A binder for this site has to solve two chemical problems at once. The target, a PadR family transcriptional regulator from Oscillospiraceae, presents a helical patch of alanine, methionine and tyrosine bordered by lysines, arginines and a glutamate. Covering the greasy middle means also accommodating charges that are costly to take out of water.

Target sequence: MANGEPTKKVSVELLCLSLLQEKDMYGYEMSQEIFRRSGGLLSMAEAAIYMSMYRLVKRGVVTDRRELSGDVKSRVRVYYHLTESGMEYFQEILADYKRSAQGMQNFFAYHTEDDHERN

Starting binder, a 91-residue minibinder: GKVKIKIYSSKIDDDDEDDRMYAIADEKGRVKKMLIVEDGKASLHPPMEQGENSVLDADDAEELKEYEVDEDTLESMLENPEVAADFVLNN

Structure prediction before any mutation:
């Protein structure tokens, strides 16, 4: 994979942090939302989300907390929360993604005048 | 007997190459445990909450290594973080 190209890690961070700016979520919840919101075109394993979130917690981009589910069987879930510095980081990576996406769109939409002048 | 496993790993922090996380998975990439080796300590974490659809592929981590191990060895790795850490450091 070429350097500077969005990687699978960047995509996991970008999508998960976008979700976390809306509310705190746990890993499975984020996995399901990514699949649902992409119309099934993006699929991220819960374990891949876990690995990315662990790194982001160490960097202070997100925090985590354990909560017990309040139902009969009590489940421990790890919820993630986007910090203020994490919001700044998210805005930077989102802007980078949008610039790259616009560049790709411009590239594929390019049209030469020479095709219309051909004799 | 022997079973095939996959171990996916990535750095936890760019500043410390020795701190790594590992997903110990079956041959199809279904995660059985997460191993965290950090600050000279090892810990195991349970499988993902809805785990049967949590299948990793080669691009989900920085490294993927495949092994063939005794079933007893795998069982010990999944229950004992020090056994798991010793395995990944020496293999």
């Amino acid at each position: 994979m070429a350097n500077g190209e969005p990687t699978k890690k960047v995509s996991v961070e970008l999508l998960c942090l976008s979700l976390l700016q809306e509310k705190d979520m746990y890993g499975y919840e984020m996995s399901q939302e990514i699949f649902r919101r992409s119309g099934g075109l993006l699929s991220m394993a819960e374990a891949a989300i876990y690995m990315s979130m662990y790194r982001l917690v160490k960097r202070g981009v997100v925090t985590d907390r354990r909560e017990l589910s309040g139902d009969v069987k009590s489940r421990v879930r790890v919820y993630y929360h986007l910090t203020e510095s994490g919001m700044e980081y998210f805005q930077e990576i989102l802007a980078d993604y949008k610039r790259s996406a616009q560049g790709m769109q411009n590239f594929f939409a390019y049209h030469t005048e020479d095709d219309h002048e051909r004799n | 007997g022997k079973v095939k496993i996959k171990i996916y790993s990535s750095k936890i922090d760019d500043d410390d190459e020795d701190d790594r996380m590992y997903a110990i998975a079956d041959e199809k990439g279904r995660v059985k445990k997460m191993l965290i080796v950090e600050d000279g300590k090892a810990s195991l974490h349970p499988p993902m909450e809805q785990g049967e659809n949590s299948v990793l592929d080669a691009d989900d981590a920085e490294e993927l290594k495949e092994y063939e191990v005794d079933e007893d060895t795998l069982e010990s790795m999944l229950e004992n973080p020090e056994v798991a850490a010793d395995f990944v450091l020496n293999n």

The binder's strands lie against target M51 and Y54, while its loops reach target E46, A47, A48 and K8. Nothing here has been made or tested, and every structure and outcome is computed. Each candidate is built from the current lead, initially the starting binder, and compared with it.

## Candidate 1

What does K11Q/M21D do in the binder's strands?

Prediction: binding is much weaker. Binder M21 rests against target M51, Y54 and R55, and the backbone of K11 hydrogen-bonds to R55. The candidate cannot be placed reliably. Burying aspartate's charge may be costly, though K11Q could contribute.

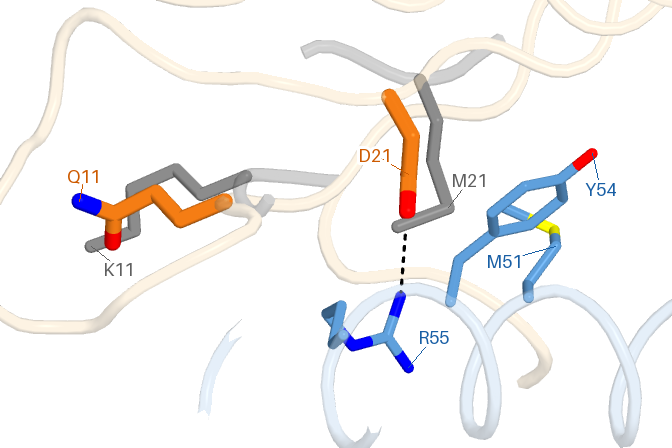
M21D and K11Q near target M51, Y54 and R55, with old side chains gray, new ones orange and target residues blue. These views use one predicted model apiece and draw its polar contacts as dashes; only those that persist from model to model count as bonds in the text.

## Candidate 2

How do two tyrosines, M21Y/M48Y, fare?

Prediction: the candidate ranks far worse. Binder M21 meets the central patch and loop residue M48 meets target E46 and A47. With both replaced, no dependable arrangement emerges. Rigid rings may not fit where flexible methionines do.

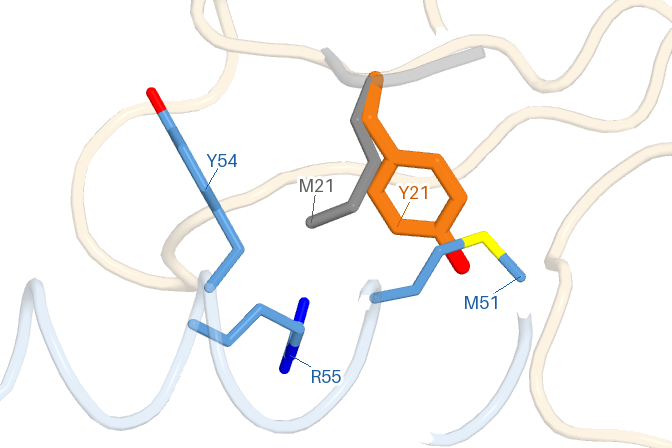
M21Y, laid onto the earlier pose, beside target M51, Y54 and R55.

## Candidate 3

What follows from S54N/L56Y in the binder's loop?

Prediction: binding is far less likely. Binder S54 hydrogen-bonds to the backbone of target E46, and L56 covers target A47, A48 and M51. The model cannot settle on a complex, perhaps because larger side chains crowd this close approach.

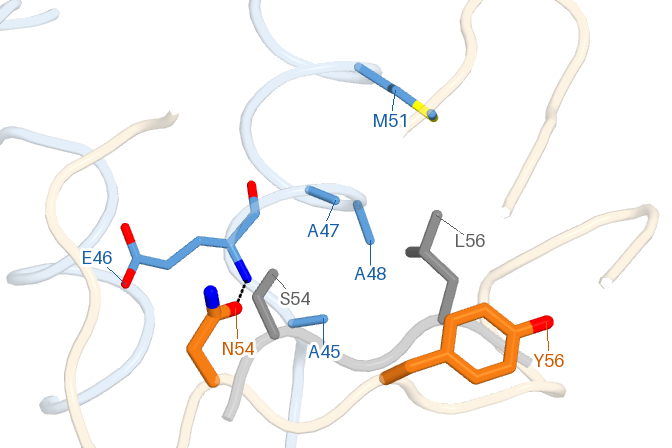
L56Y and S54N near target A45, E46, A47, A48 and M51.

## Candidate 4

What happens with H45D/Q50F, earlier in that loop?

Prediction: binding is stronger, and this becomes the current lead. Where histidine only grazed target Y50, D45 hydrogen-bonds to it. Binder Q50 lay against target Y28, whereas F50 covers target E46, A47 and Y50. The binder repositions, gaining a hydrogen bond from its G51 backbone to target E46 and losing the salt bridge from its E62 to target K9. Better coverage around the tyrosine plausibly helps, but either substitution could be responsible.

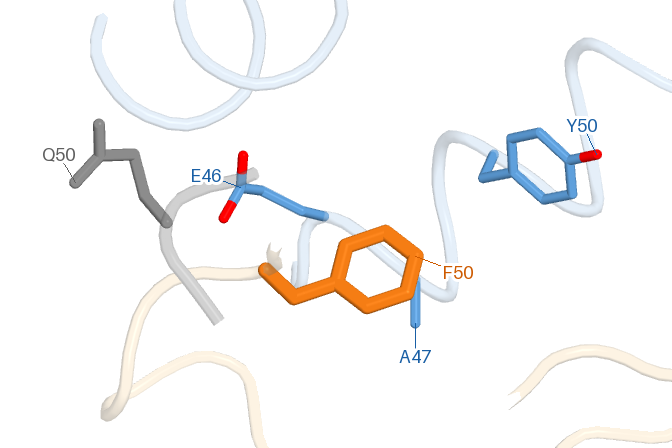
Q50F beside target E46, A47 and Y50, with the old binder laid onto the new pose.

## Candidate 5

How does M21A/D59Y compare with the new lead?

Prediction: it is far inferior by the score. Alanine keeps only a glancing contact with target M51, and tyrosine loses the contact D59 made with target K8. As the binder moves, its L56 also leaves M51, suggesting a poorly covered center.

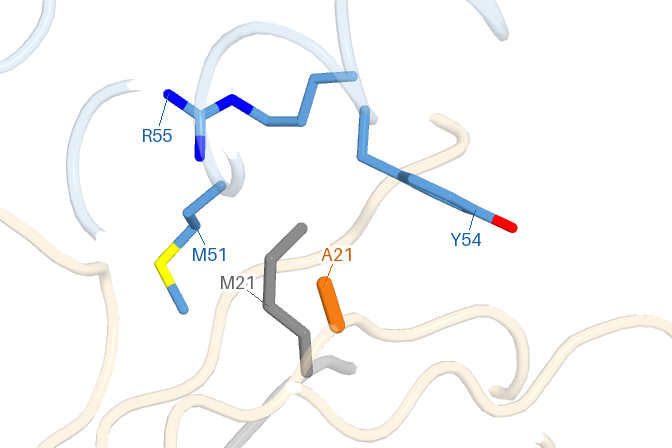
M21A beside target M51, Y54 and R55.

## Candidate 6

What about I36M/E38Q, both on the third strand?

Prediction: binding weakens sharply. Binder I36 leans on target Y54, while E38 hydrogen-bonds to that tyrosine and forms a salt bridge with target K58. In the shifted complex, methionine makes no lasting contact and neutral glutamine merely brushes K58. Both shape and charge may matter here.

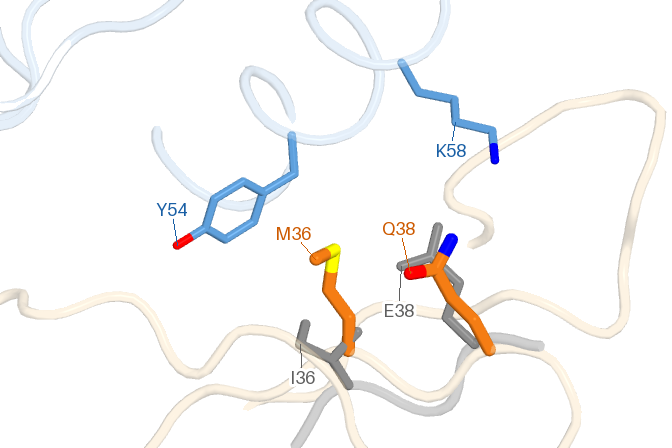
E38Q and I36M beside target Y54 and K58.

## Candidate 7

What is the effect of two leucines, I12L/A61L?

Prediction: the ranking is much worse. Binder L12 keeps isoleucine's contact with target Y54 and adds K58, while position 61 stays off the target. Binder D60 loses its salt bridge to target K8, but the contacts do not readily explain so large a drop.

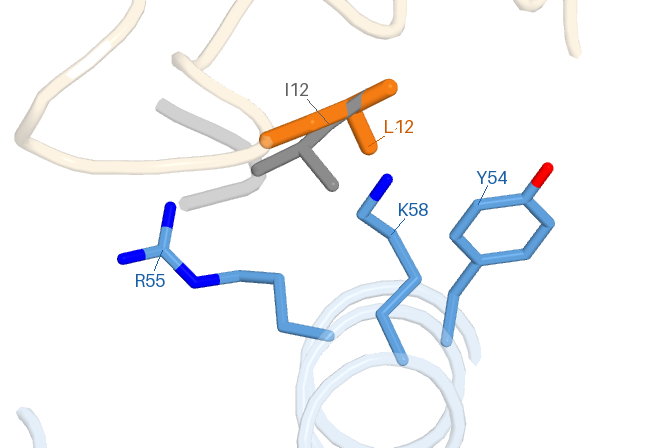
I12L beside target Y54, R55 and K58.

## Candidate 8

How does the binder respond to I12F/L56V?

Prediction: it is much less likely to bind, and has no reliable placement. Phenylalanine adds bulk where I12 meets target Y54, and valine shortens the side chain covering target A47, A48 and M51. Both stay hydrophobic, so greasiness alone seems insufficient.

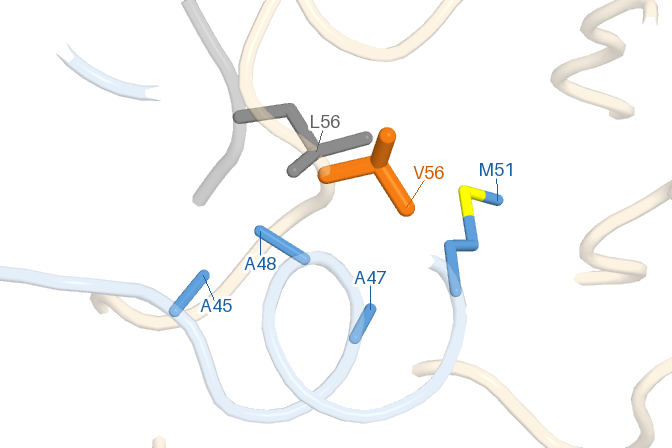
L56V beside target A45, A47, A48 and M51.

## Candidate 9

What comes of F50H/L56F?

Prediction: binding is weaker. Binder F56 keeps leucine's partners, target A47, A48 and M51. Histidine, however, only skims target Y28 and E46, giving up the coverage F50 provided. The binder shifts and its G51 loses the hydrogen bond to E46. The contacts point toward position 50, without isolating it.

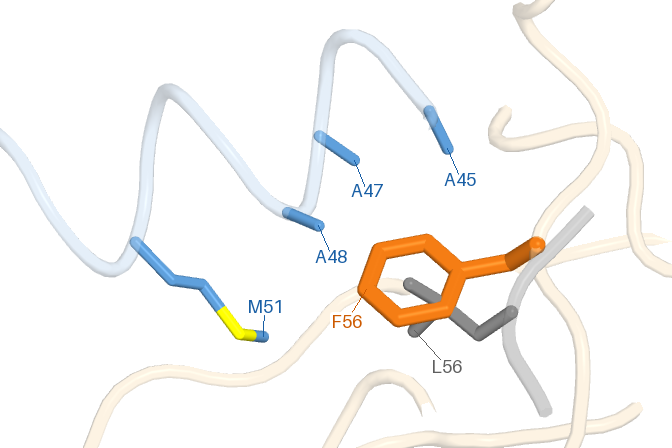
L56F beside target A45, A47, A48 and M51.

## Candidate 10

Where does M48R/G51A leave the loop?

Prediction: the candidate ranks worse. In the lead, binder M48 lies against target Y50, but arginine finds no stable partner. Alanine loses glycine's backbone hydrogen bond to target E46, possibly because glycine allows a bend that other residues resist.

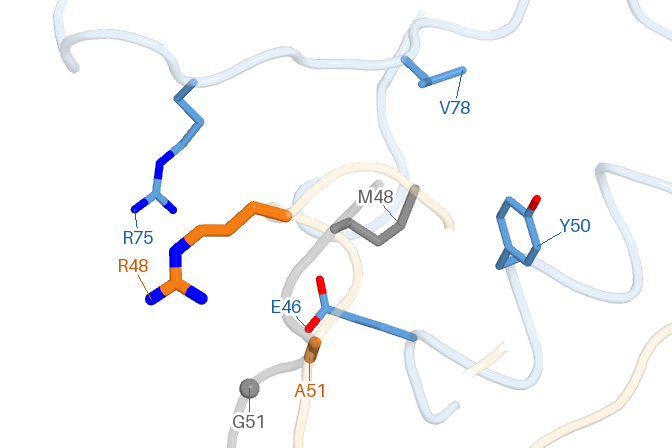
M48R and G51A near target E46, Y50, R75 and V78.

## Candidate 11

What does F50Y/E62A change?

Prediction: binding is less likely. Tyrosine adds just a hydroxyl to F50, yet leaves target A47 and Y50 and hardly reaches E46. Binder S54 loses its hydrogen bond to the target's A47 backbone. Since binder E62 only grazed target R55, the more polar ring is the likelier cause.

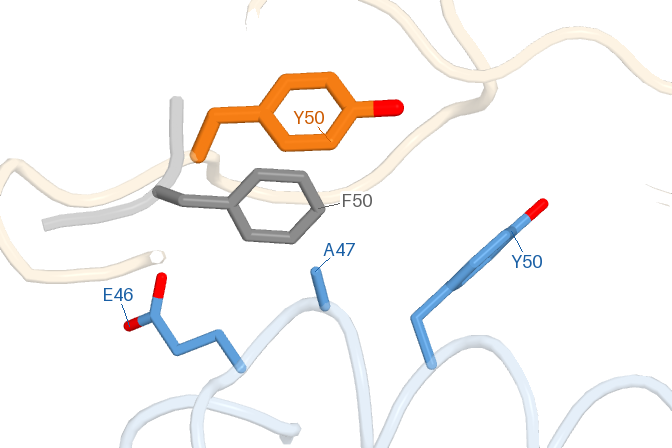
F50Y beside target E46, A47 and Y50.

## Candidate 12

How do two tryptophans, G51W/S54W, perform?

Prediction: the result is far inferior. Binder G51 hydrogen-bonds to target E46, and S54 to the backbones of E46 and A47. No credible complex forms with tryptophans, which probably need more room than this snug loop offers.

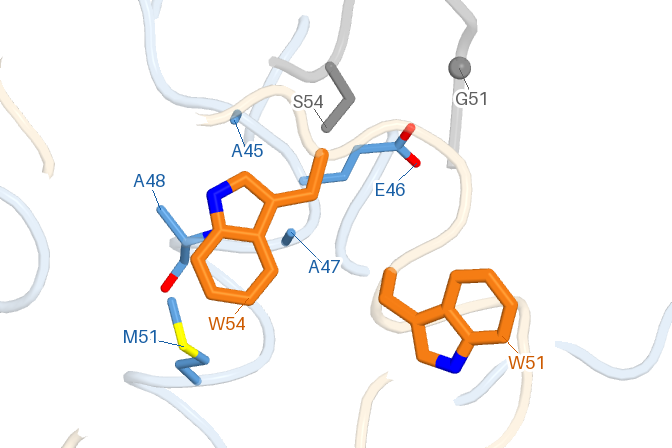
S54W and G51W, laid onto the earlier pose, near target A45, E46, A47, A48 and M51.

## Candidate 13

What if the pair is M21A/D59Q?

Prediction: binding is weaker. Of methionine's partners, alanine retains only target Y54, and glutamine drops D59's contact with target K8. Binder L56 again leaves target M51. The penalty is smaller than with M21A/D59Y, so the residue at binder position 59 appears to matter too.

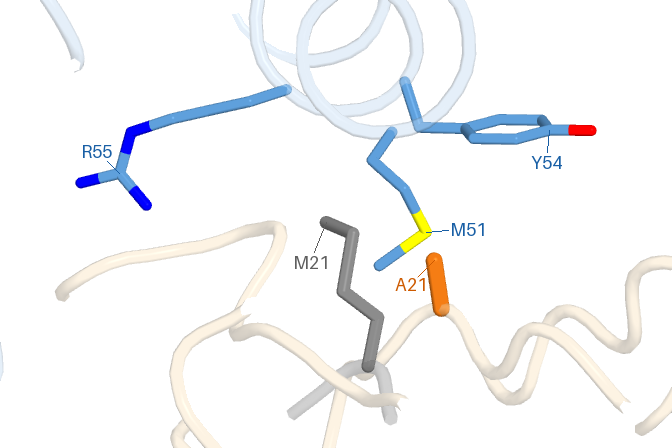
M21A alongside target M51, Y54 and R55.

## Candidate 14

How does S10E/M21Q play out in the strands?

Prediction: it ranks about level, and the lead stays. Glutamine gives up methionine's contacts with target Y54 and R55, but touches M51 and hydrogen-bonds to its backbone. Where serine had no lasting contact, E10 touches M51 and forms salt bridges with target K9 and R55. These gains may offset the losses, so position 21 can be polar in this setting.

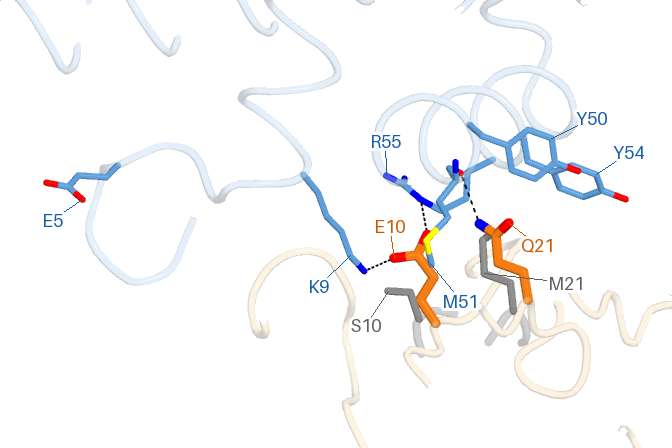
M21Q and S10E near target E5, K9, Y50, M51, Y54 and R55.

## Candidate 15

What does L56E/A58G do to the loop?

Prediction: binding is much weaker. Glutamate abandons leucine's place over target A47, A48 and M51 and only brushes A45, while binder position 58 stays clear of the target. The binder moves, and its F50 leaves target A47 and Y50. A charge seems ill suited to this nonpolar patch, though glycine may also loosen the loop.

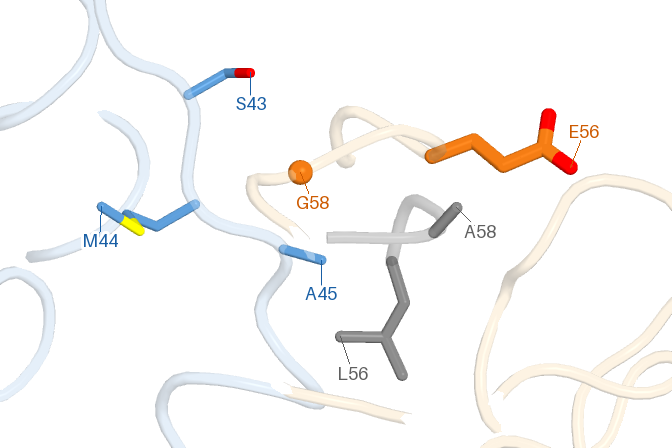
L56E and A58G near target S43, M44 and A45, with the old binder laid onto the new pose.

## Candidate 16

How does I12Q/D60E rank?

Prediction: far worse. Glutamine loses isoleucine's contact with target Y54. Binder D60 forms a salt bridge with target K8 and touches A48, whereas the longer glutamate hydrogen-bonds to the target's A45 backbone in a shifted complex. Keeping the charge does not keep the partner.

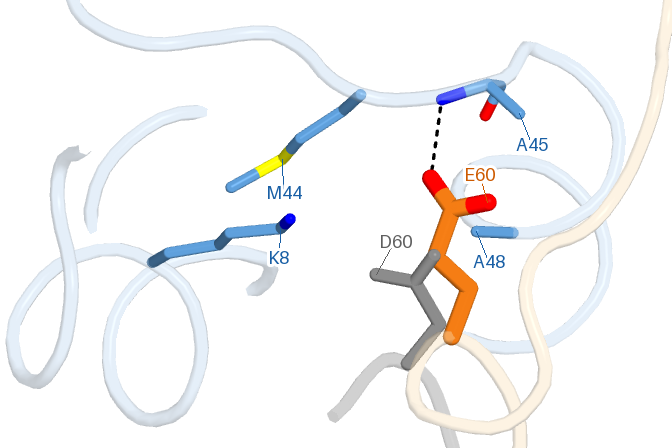
D60E near target K8, M44, A45 and A48.

## Candidate 17

What results from V31L/M48F?

Prediction: the candidate is less likely to bind. Leucine keeps valine's contact with target A47. Phenylalanine leaves methionine's partner, target Y50, for V76 and V78 on the target's strands. That may be a poor trade, although the larger leucine could share the blame.

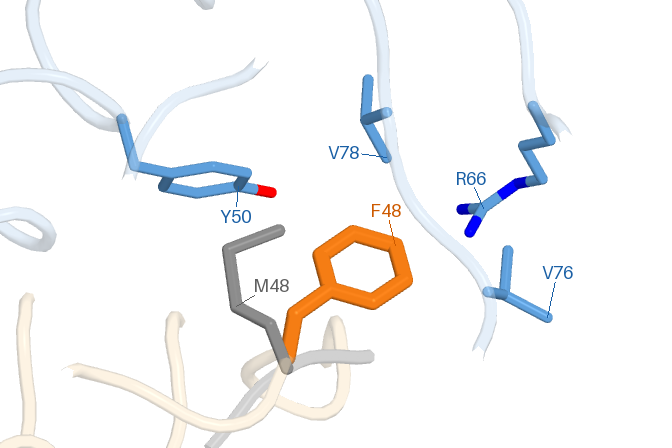
M48F near target Y50, R66, V76 and V78.

## Candidate 18

What is the outcome of F50Q/E62V?

Prediction: binding drops steeply. Restored glutamine only skims target Y28 and E46, and valine loses E62's faint contact with target R55. The binder shifts, its V31 leaves target A47, and its S54 loses the hydrogen bonds to the target backbone. This again suggests that F50 helps seat the loop.

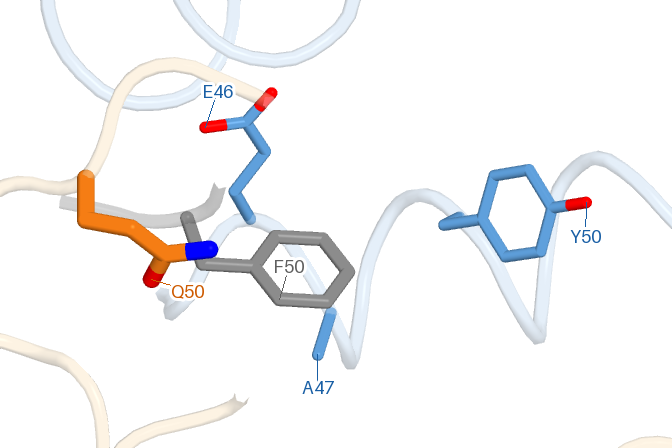
F50Q beside target E46, A47 and Y50.

## Candidate 19

What happens with D45R/E62D?

Prediction: it is superior by the score and becomes the lead. Arginine keeps aspartate's hydrogen bond to target Y50, despite sitting near positively charged target R66. Binder E49 now forms a salt bridge with R66, perhaps easing that repulsion, and hydrogen-bonds to Y50. Where E62 grazed target R55, D62 pairs with target K9. Some contacts go, including binder M48's with Y50, and neither substitution can claim the gain alone.

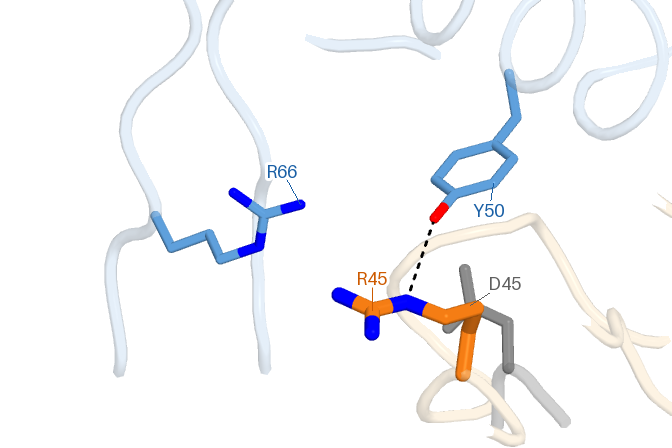
D45R beside target Y50 and R66.

## What the target wants

Candidate 19 is the best overall. It carries H45R/Q50F/E62D relative to the start, ranks far better, and has a confidently predicted interface.

Final sequence: GKVKIKIYSSKIDDDDEDDRMYAIADEKGRVKKMLIVEDGKASLRPPMEFGENSVLDADDADELKEYEVDEDTLESMLENPEVAADFVLNN

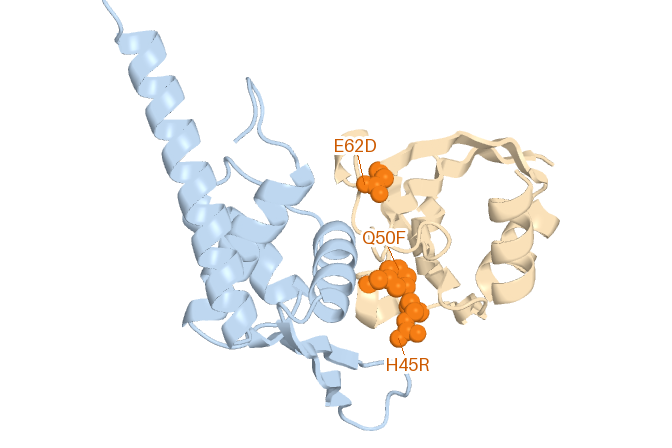
The whole final complex, target pale blue and binder pale orange, with side chains that differ from the start as orange spheres.

Substitutions came in pairs, so individual preferences are inferences. The predictions favor a well-fitted hydrophobic center: binder I12, M21, M34 and I36 around target M51 and Y54, with V31 and L56 over A47. They favor phenylalanine at binder position 50, against target Y50, over histidine, tyrosine or glutamine. Nearby, they favor flexible M48, small G51 and S54, and a side chain at 45 that can hydrogen-bond to target Y50.

Around the rim, the favored design sets acids against the target's bases: binder D14 with R55, E38 with K58, E49 with R66, D57 and D60 with K8, and D62 with K9. The predictions argue against bulk at binder positions 51 and 54, charge at 56, and alanine, aspartate or tyrosine at 21, where glutamine holds level alongside S10E.